The target is a FAS1-like dehydratase domain-containing protein from unclassified Haematobacter.

Target sequence: MSVRLDRLLAHDFGRLERSYDARDTILYALGCGAGAGELPLVCERGLVALPSMATVLCNVSDWLCDPAGLLDGTRALHGSERIELDGPLPASGRVTAAPRIAEVHDKGEGRGAIVVVERDILDAATGARLARVTNRVFFRGDGGIGGTGHPAPVP

Starting binder sequence: GFVIEVVIPERLRDRLTAELRARGVRFDVRDAVGDDGAPRVDFTLYPPAKFPRRSPRERAMAELAERDPELFANVFLRNVLPGLFQ

Predicted complex (target, then binder):
């Protein structure tokens, strides 16, 4: 396991927090193309959050664009997204997450590496898990750093 | 291409399967288990391999999928996950 891989796996994203209200929830739905034919998505009365909003809550997009010299974010390509939904998202509230690098799949020098970042979205008031979001990102410039071989154990 | 996985409680399997079939979405489904041991189902959703470019809307969707895969995924999921937990 390389020193670069060790440093990458040890990266501490910290505890992220996001408050959102009904306006934020409606704005997300409008950005996804919701309209007058779908009143529960765009009206505060009886508002229902799109489940896919979990993908933007407490995300790590800023880190992926500038991963502190550990990876070249300018050559990142998002390969997949996995969303585990435990139930409906509240239409407003506060959430936290502590993202982690779960896996690294090294494709070899000149062939890039896939970095897997996982986060649980927790309700800040209750601690209940609302969703788990996993991003698989291909870093075209970072082959040869070493890989985890197998998925890291889930904590 | 960009791949989307959606993992939901087992009780919602038939609802999501019906919605995906009604919309002509290609998907695979397999059994899964949550961290708490509860039964889950894992849907892998496949956007079209090629996007038709016959209309302005079709061209815009194809362009979005190339330019901004995350936004494309969110728009795509909106069309297949309406009120899943209702």
């Amino acid at each position: 396991m390389s020193v670069r891989l060790d440093r990458l796996l040890a990266h501490d994203f910290g505890r992220l927090e996001r408050s959102y209200d009904a306006r934020d929830t409606i704005l997300y739905a409008l950005g996804c193309g919701a309209g007058a034919g779908e009143l529960p998505l765009v009206c505060e009365r009886g508002l229902v959050a799109l489940p896919s909003m979990a993908t933007v809550l407490c995300n790590v997009s800023d880190w992926l664009c500038d991963p502190a010299g550990l990876l070249d974010g300018t050559r990142a390509l998002h390969g997949s997204e996995r969303i585990e939904l435990d139930g409906p998202l509240p239409a407003s509230g506060r959430v936290t997450a502590a993202p982690r690098i779960a896996e690294v799949h090294d494709k070899g020098e000149g062939r890039g590496a896939i970095v897997v970042v996982e986060r649980d979205i927790l309700d800040a008031a209750t601690g209940a898990r609302l969703a788990r979001v996993t991003n698989r990102v291909f870093f075209r410039g970072d082959g040869g750093i070493g890989g985890t071989g197998h998925p890291a154990p889930v904590p | 291409g960009f791949v989307i996985e959606v993992v939901i409680p087992e009780r919602l399997r038939d609802r999501l399967t019906a919605e995906l079939r009604a919309r002509g979405v290609r998907f695979d489904v397999r059994d899964a288990v949550g961290d708490d041991g509860a039964p889950r189902v894992d849907f892998t959703l496949y956007p079209p391999a090629k996007f038709p470019r016959r209309s302005p809307r079709e061209r815009a969707m194809a362009e979005l999928a190339e330019r901004d895969p995350e936004l494309f995924a969110n728009v795509f999921l909106r069309n297949v996950l309406p009120g899943l937990f209702q």

All structures, and all verdicts on whether a mutation strengthens, weakens or preserves binding, are computed rather than measured.

The first step makes two binder mutations, V7A and F85E. V7 rests against target R82 and E84 and forms backbone hydrogen bonds with target I83 and L85, while F85 lies along target L85 through P88. In silico, affinity declines sharply, and the starting design remains the parent sequence. The variant cannot be placed reliably on the target. Shrinking one hydrophobic side chain and charging another probably removes important packing.

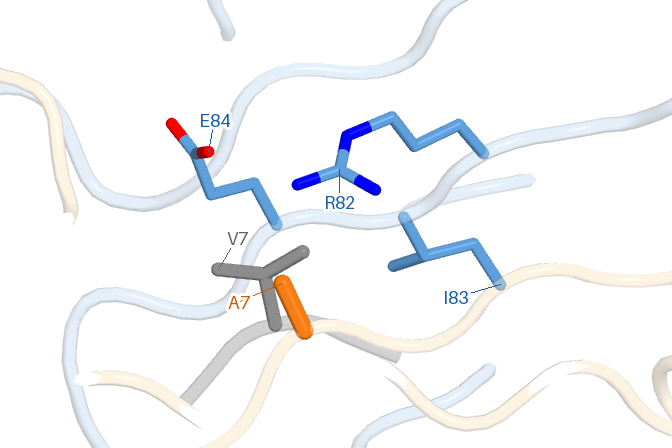
V7A beside target R82, I83 and E84, with the old side chain gray, the new one orange and target residues blue. Only one of the repeated predictions is pictured each time, with dashes for its possible hydrogen bonds; the text follows the consensus of the predictions, so the two can differ.

The next step combines V3R, D42T and R78K. V3 pairs through its backbone with target G79 and E81, and D42 forms a salt bridge with target R82. R78 contacts target C32, G33, A34 and L50 and bridges to target E38. The variant loses predicted affinity and is dropped. The binder shifts: R3 loses the bond to target G79, T42 only grazes target R82, and K78 turns to target S52, T55 and E81. These disrupted contacts may share responsibility.

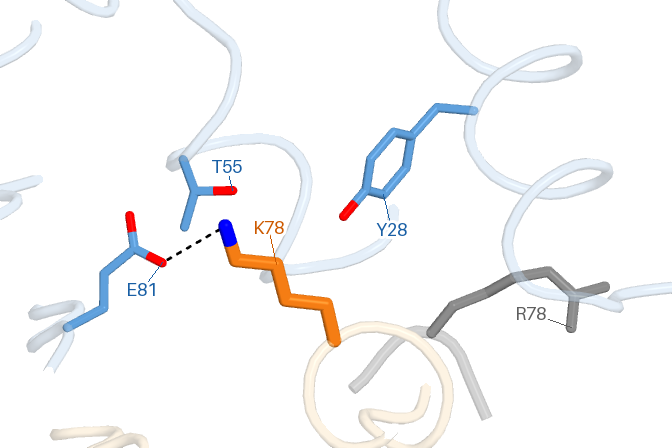
R78K with target Y28, T55 and E81, the old binder overlaid on the new pose.

E66R and L81I follow. E66 has no stable target contact, and L81 just brushes target P51. Here the prediction is that binding improves, and the variant becomes the parent sequence. R66 stays out of contact, while I81 packs against target P51. The branched isoleucine may fit the proline ring better, although the charge reversal could also contribute.

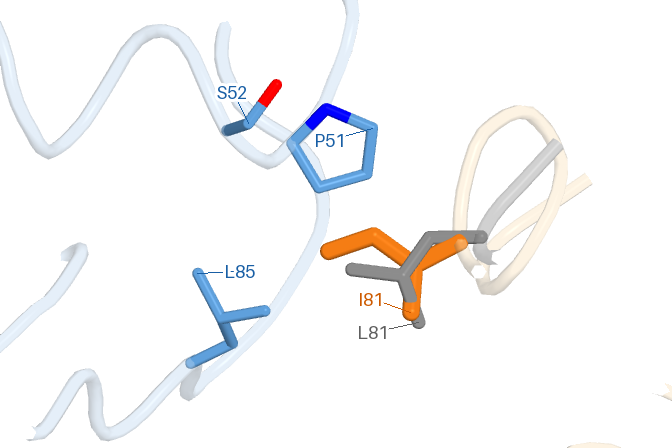
L81I near target P51, S52 and L85.

Next come M61L, N74H and R78Y. M61 lacks a target partner, N74 hydrogen-bonds to target Y28 and T55, and R78 bridges to target E38 beside target C32, A34 and L50. In silico, these mutations should not appreciably alter affinity, so the parent sequence stays. H74 keeps only the contacts with target Y28. Y78 hydrogen-bonds to target E38 and extends its packing to target G33 and L41. The broader packing may offset the lost polar interactions.

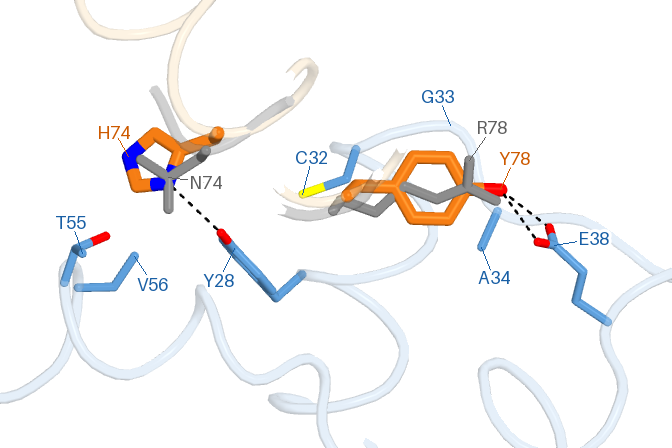
R78Y and N74H among target Y28, C32, G33, A34, E38 and T55.

Another step introduces K50D, E58L and A73M. Only A73 reaches the target, lightly touching its E81. Computed affinity falls far below that of the parent sequence, which is kept. No dependable complex emerges, and the former contacts do not explain why.

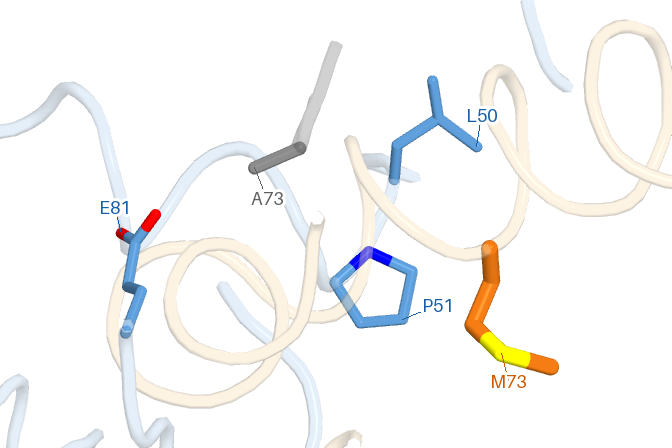
A73M overlaid on the earlier pose, near target L50, P51 and E81.

D35E, A73Y and L77S are then tested together. D35 forms salt bridges with target R129 and R132, A73 grazes target E81, and L77 nestles against target S52 and I83. The variant loses much of its predicted affinity and is discarded. E35 keeps both bridges, but neither Y73 nor S77 holds a target contact. Replacing leucine's hydrophobic bulk with a small polar group is a plausible cause, though tyrosine may also fit poorly.

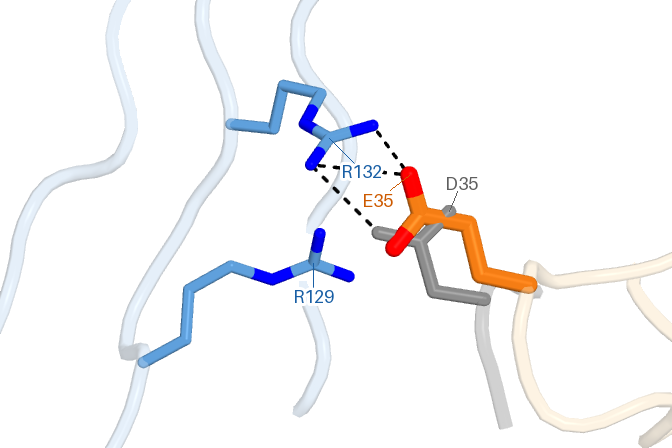
D35E with target R129 and R132.

The following step makes D68N, A73M and N74H. D68 has no lasting target contact, A73 skims target E81, and N74 bonds to target Y28 and T55. The modelled result is stronger binding, and all three mutations enter the parent sequence. M73 packs against target T55 and E81, H74 stays bonded to target Y28, and N68 remains out of contact. Methionine's reach may help, but the effects are not separated. Its acceptance here suggests that K50D or E58L drove the earlier loss.

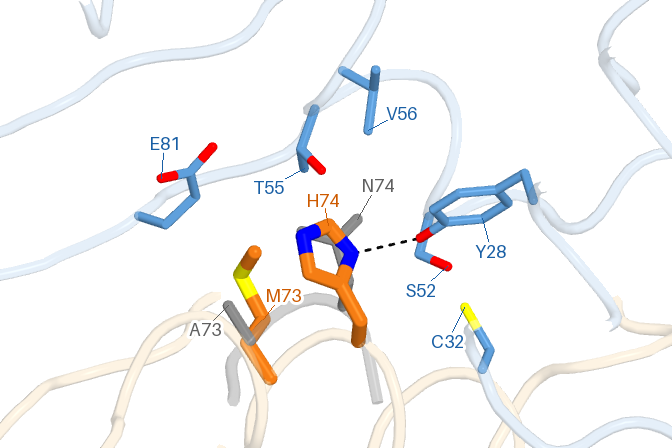
N74H and A73M near target Y28, T55 and E81.

D35E now appears with I81K and F85V. D35 pairs with target R129 and R132, I81 sits against target P51, and F85 covers target L85 through P88. In silico, the combination should lower affinity severely, and it is rejected. No convincing binding position is found. Since E35 previously kept its bridges, the likelier causes are the new charge beside target P51 and the missing aromatic ring.

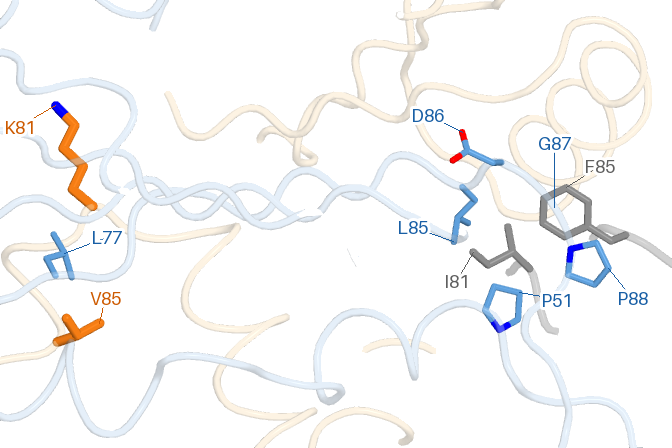
F85V and I81K overlaid on the earlier pose, near target P51 and L85 through P88.

R26E, M61L and R78Y form the next set. R26 and M61 have no steady partners on the target, while R78 touches target C32 and L50 and bridges to target E38. Computed affinity is on par with the parent sequence, which is retained. Y78 again spreads over target C32 through A34, L41 and L50 and bonds to target E38, but binder I81 leaves target P51. Gains and losses may cancel.

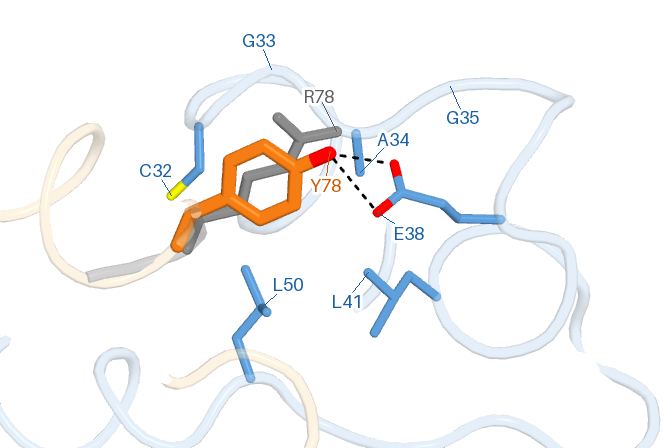
R78Y among target C32, G33, A34, E38, L41 and L50.

Two reversions, M73A and H74N, are then joined to R78K. M73 lies against target T55 and E81, H74 bonds to target Y28, and R78 pairs with target E38. The variant roughly keeps its predicted affinity and is not adopted. A73 gives up packing, N74 regains its bond to target T55, and K78 preserves the salt bridge. Lysine is thus tolerated here, hinting that V3R or D42T contributed to the earlier shift.

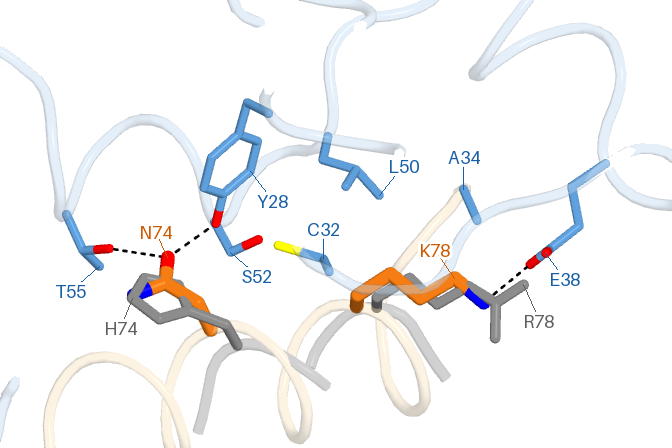
R78K and H74N near target Y28, C32, E38, L50 and T55.

M61L and R78Y return, accompanied by N79L. M61 and N79 make no stable target contacts, and R78 meets target C32, L50 and E38. The prediction is that binding improves, making this the new parent sequence. Y78 makes its broad contacts, L61 reaches target G33, and binder R57 forms a salt bridge with target E38. Because M61L and R78Y brought no net gain in other combinations, L79 may help indirectly, perhaps by stabilizing its helix, although it has no target partner itself.

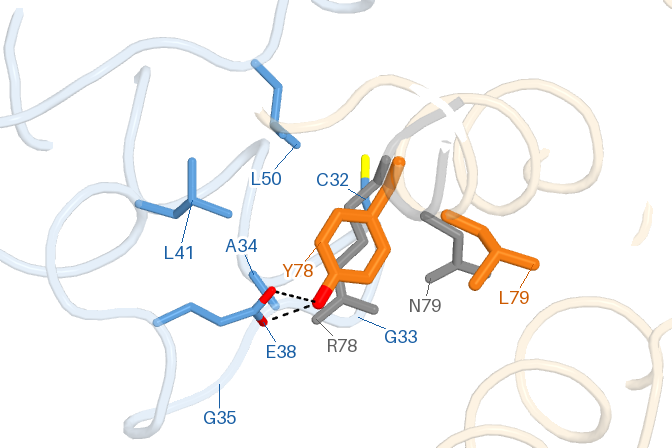
R78Y and N79L near target C32, G33, A34, E38, L41 and L50.

The next pair is V75F and F85V. V75 abuts target C32, and F85 rests on target L85, G87 and P88. In silico, the pair should lower affinity greatly, and it is set aside. F75 only skims target G31 and C32, while V85 moves to target V48 and P51. Phenylalanine may be too bulky at binder position 75, and valine too small to cover the loop that F85 occupied.

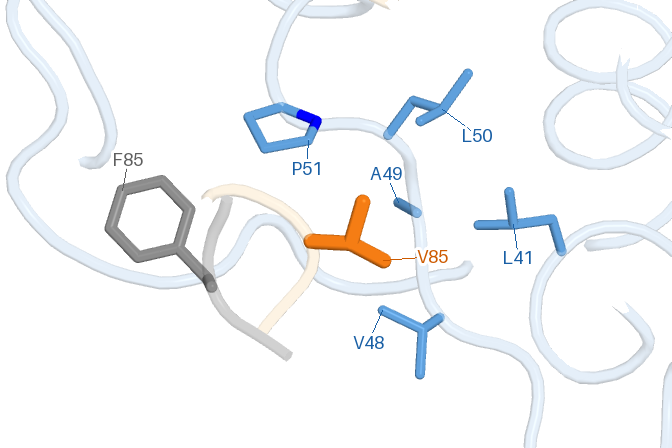
F85V near target V48, L50 and P51, the old binder overlaid on the new pose.

F2V and E5D alter the binder's amino-terminal segment. F2 lies across target H78, G79 and S80, while E5 pairs its backbone with target E81 and I83 and its charge with target R82. Computed affinity declines steeply, so the parent sequence stands. The complex can no longer be modelled with confidence. Shortening both side chains may loosen the strand's grip.

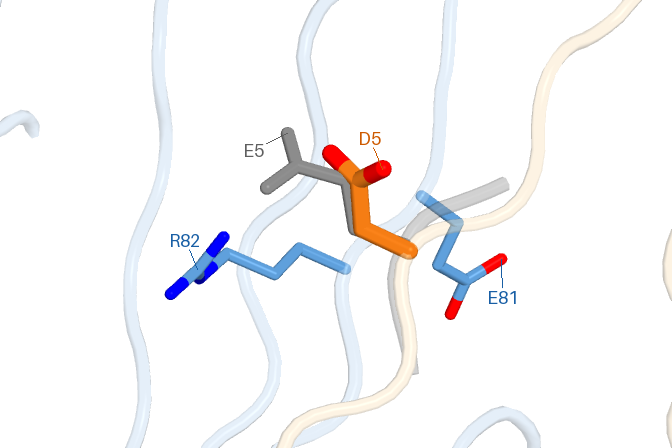
E5D beside target E81 and R82.

V6Y and G34E come next. V6 lightly touches target I83 and L85, and G34 grazes target E84. The variant loses a large part of its predicted affinity and is not kept. Y6 packs against target I83, but E34 finds no partner, and neighboring binder D35 loses its bridge to target R129. Glutamate may be repelled by target E84 or restrict a backbone that needs glycine's flexibility, and tyrosine may crowd the strand.

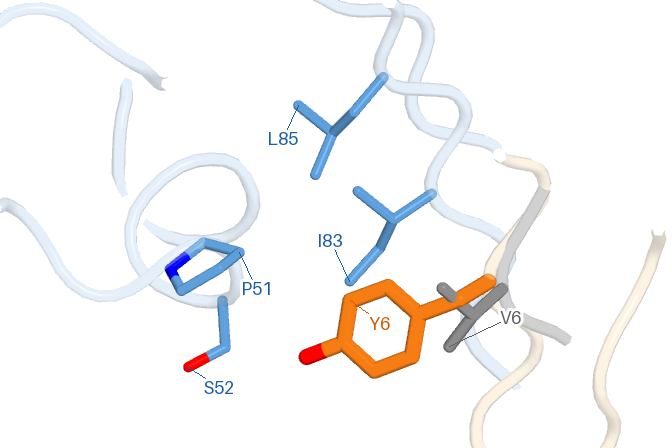
V6Y near target P51, S52, I83 and L85.

Two tryptophans enter with L61W and Y78W. L61 contacts target G33, and Y78 fills the patch beside it while bonding to target E38. Here the model indicates that binding deteriorates markedly, leaving the parent sequence unchanged. W61 loses contact, and W78 keeps the packing but bonds to the backbone of target C32 instead. Binder M73 loses its packing and H74 its hydrogen bond, suggesting that the larger rings unseat the helix.

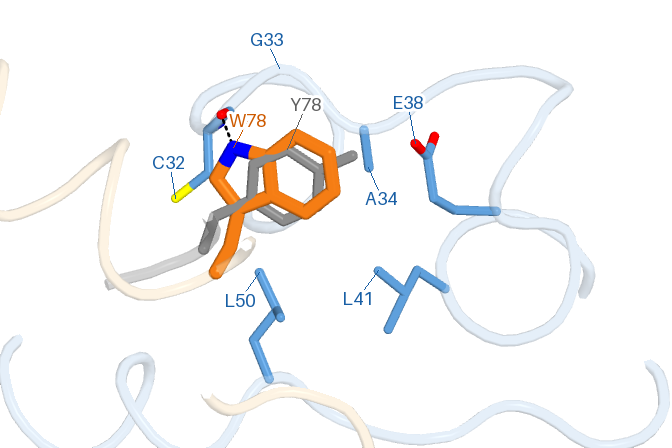
Y78W among target C32, G33, A34, E38, L41 and L50.

E5D is next combined with R40F and L64I. E5 bridges to target R82, R40 bridges to target E84 and D86, and L64 brushes target G31 through G33. In silico, affinity should change little, and the parent sequence is retained. D5 loses its salt bridge but keeps the backbone bonds, F40 packs against its two acidic neighbors, and I64 remains marginal. These bridges appear dispensable here, which points toward F2V as the likelier cause of the earlier loss with E5D.

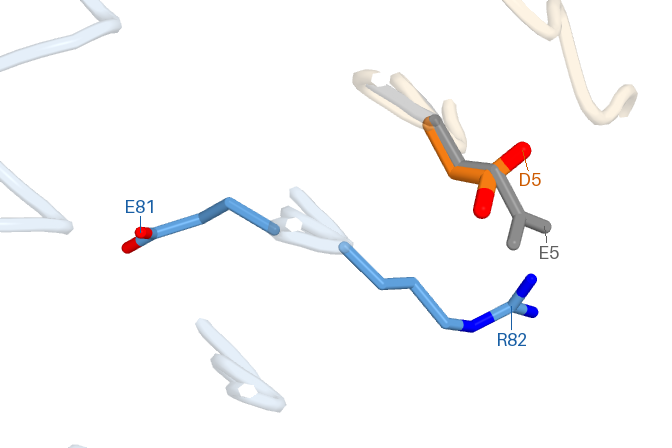
E5D with target E81 and R82.

D42H is then paired with M73A. D42 now only grazes target R82, while M73 contacts target T55 and E81. Computed affinity is about level with the parent sequence, which stays in place. H42 remains peripheral and A73 makes no steady contact, so methionine's packing seems not to be essential.

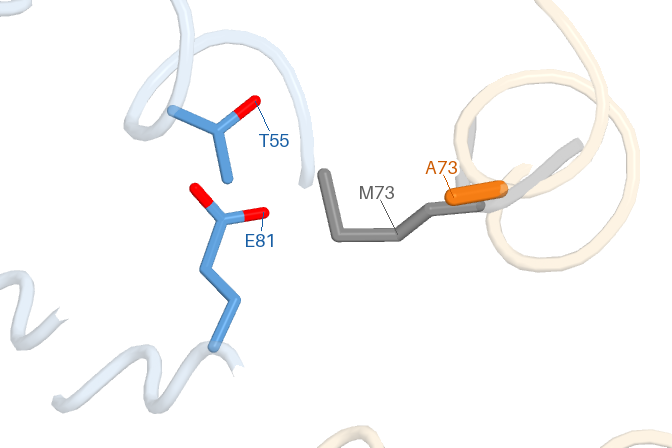
M73A near target T55 and E81.

The best design carries M61L, E66R, D68N, A73M, N74H, R78Y, N79L and L81I. It has a confidently modelled interface and is predicted to bind far better than the starting design.

Final binder sequence: GFVIEVVIPERLRDRLTAELRARGVRFDVRDAVGDDGAPRVDFTLYPPAKFPRRSPRERALAELARRNPELFMHVFLYLVIPGLFQ

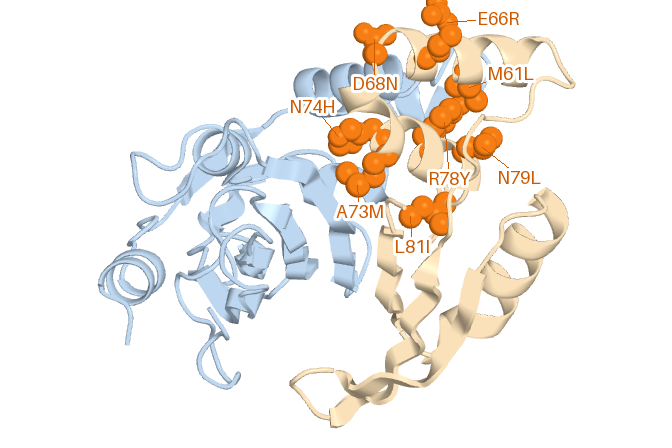
The final complex, with the target pale blue, the binder pale orange and mutated side chains as orange spheres.

The predictions favor a binder that pairs the backbone of V3, E5 and V7 with target G79 through L85, flanked by the aromatic rings of binder F2 and F85. On the binder's helix, they favor compact V75 against target C32, hydrophobic L77 against target S52, and histidine or asparagine at position 74 to hydrogen-bond with target Y28. Binder position 78 suits a side chain that both packs and engages target E38: the best design uses tyrosine, while arginine and lysine are also accommodated. An acidic residue at binder position 35 complements target R129 and R132, whereas the salt bridges from binder E5 and R40 seem more negotiable.

The predictions disfavor combinations that shrink binder F2, V7 or F85, put polar residues at binder positions 77 or 81, or add bulk at 6, 34, 61 and 75 or tryptophan at 78. Because every step changes several residues, each of these positional preferences remains an inference.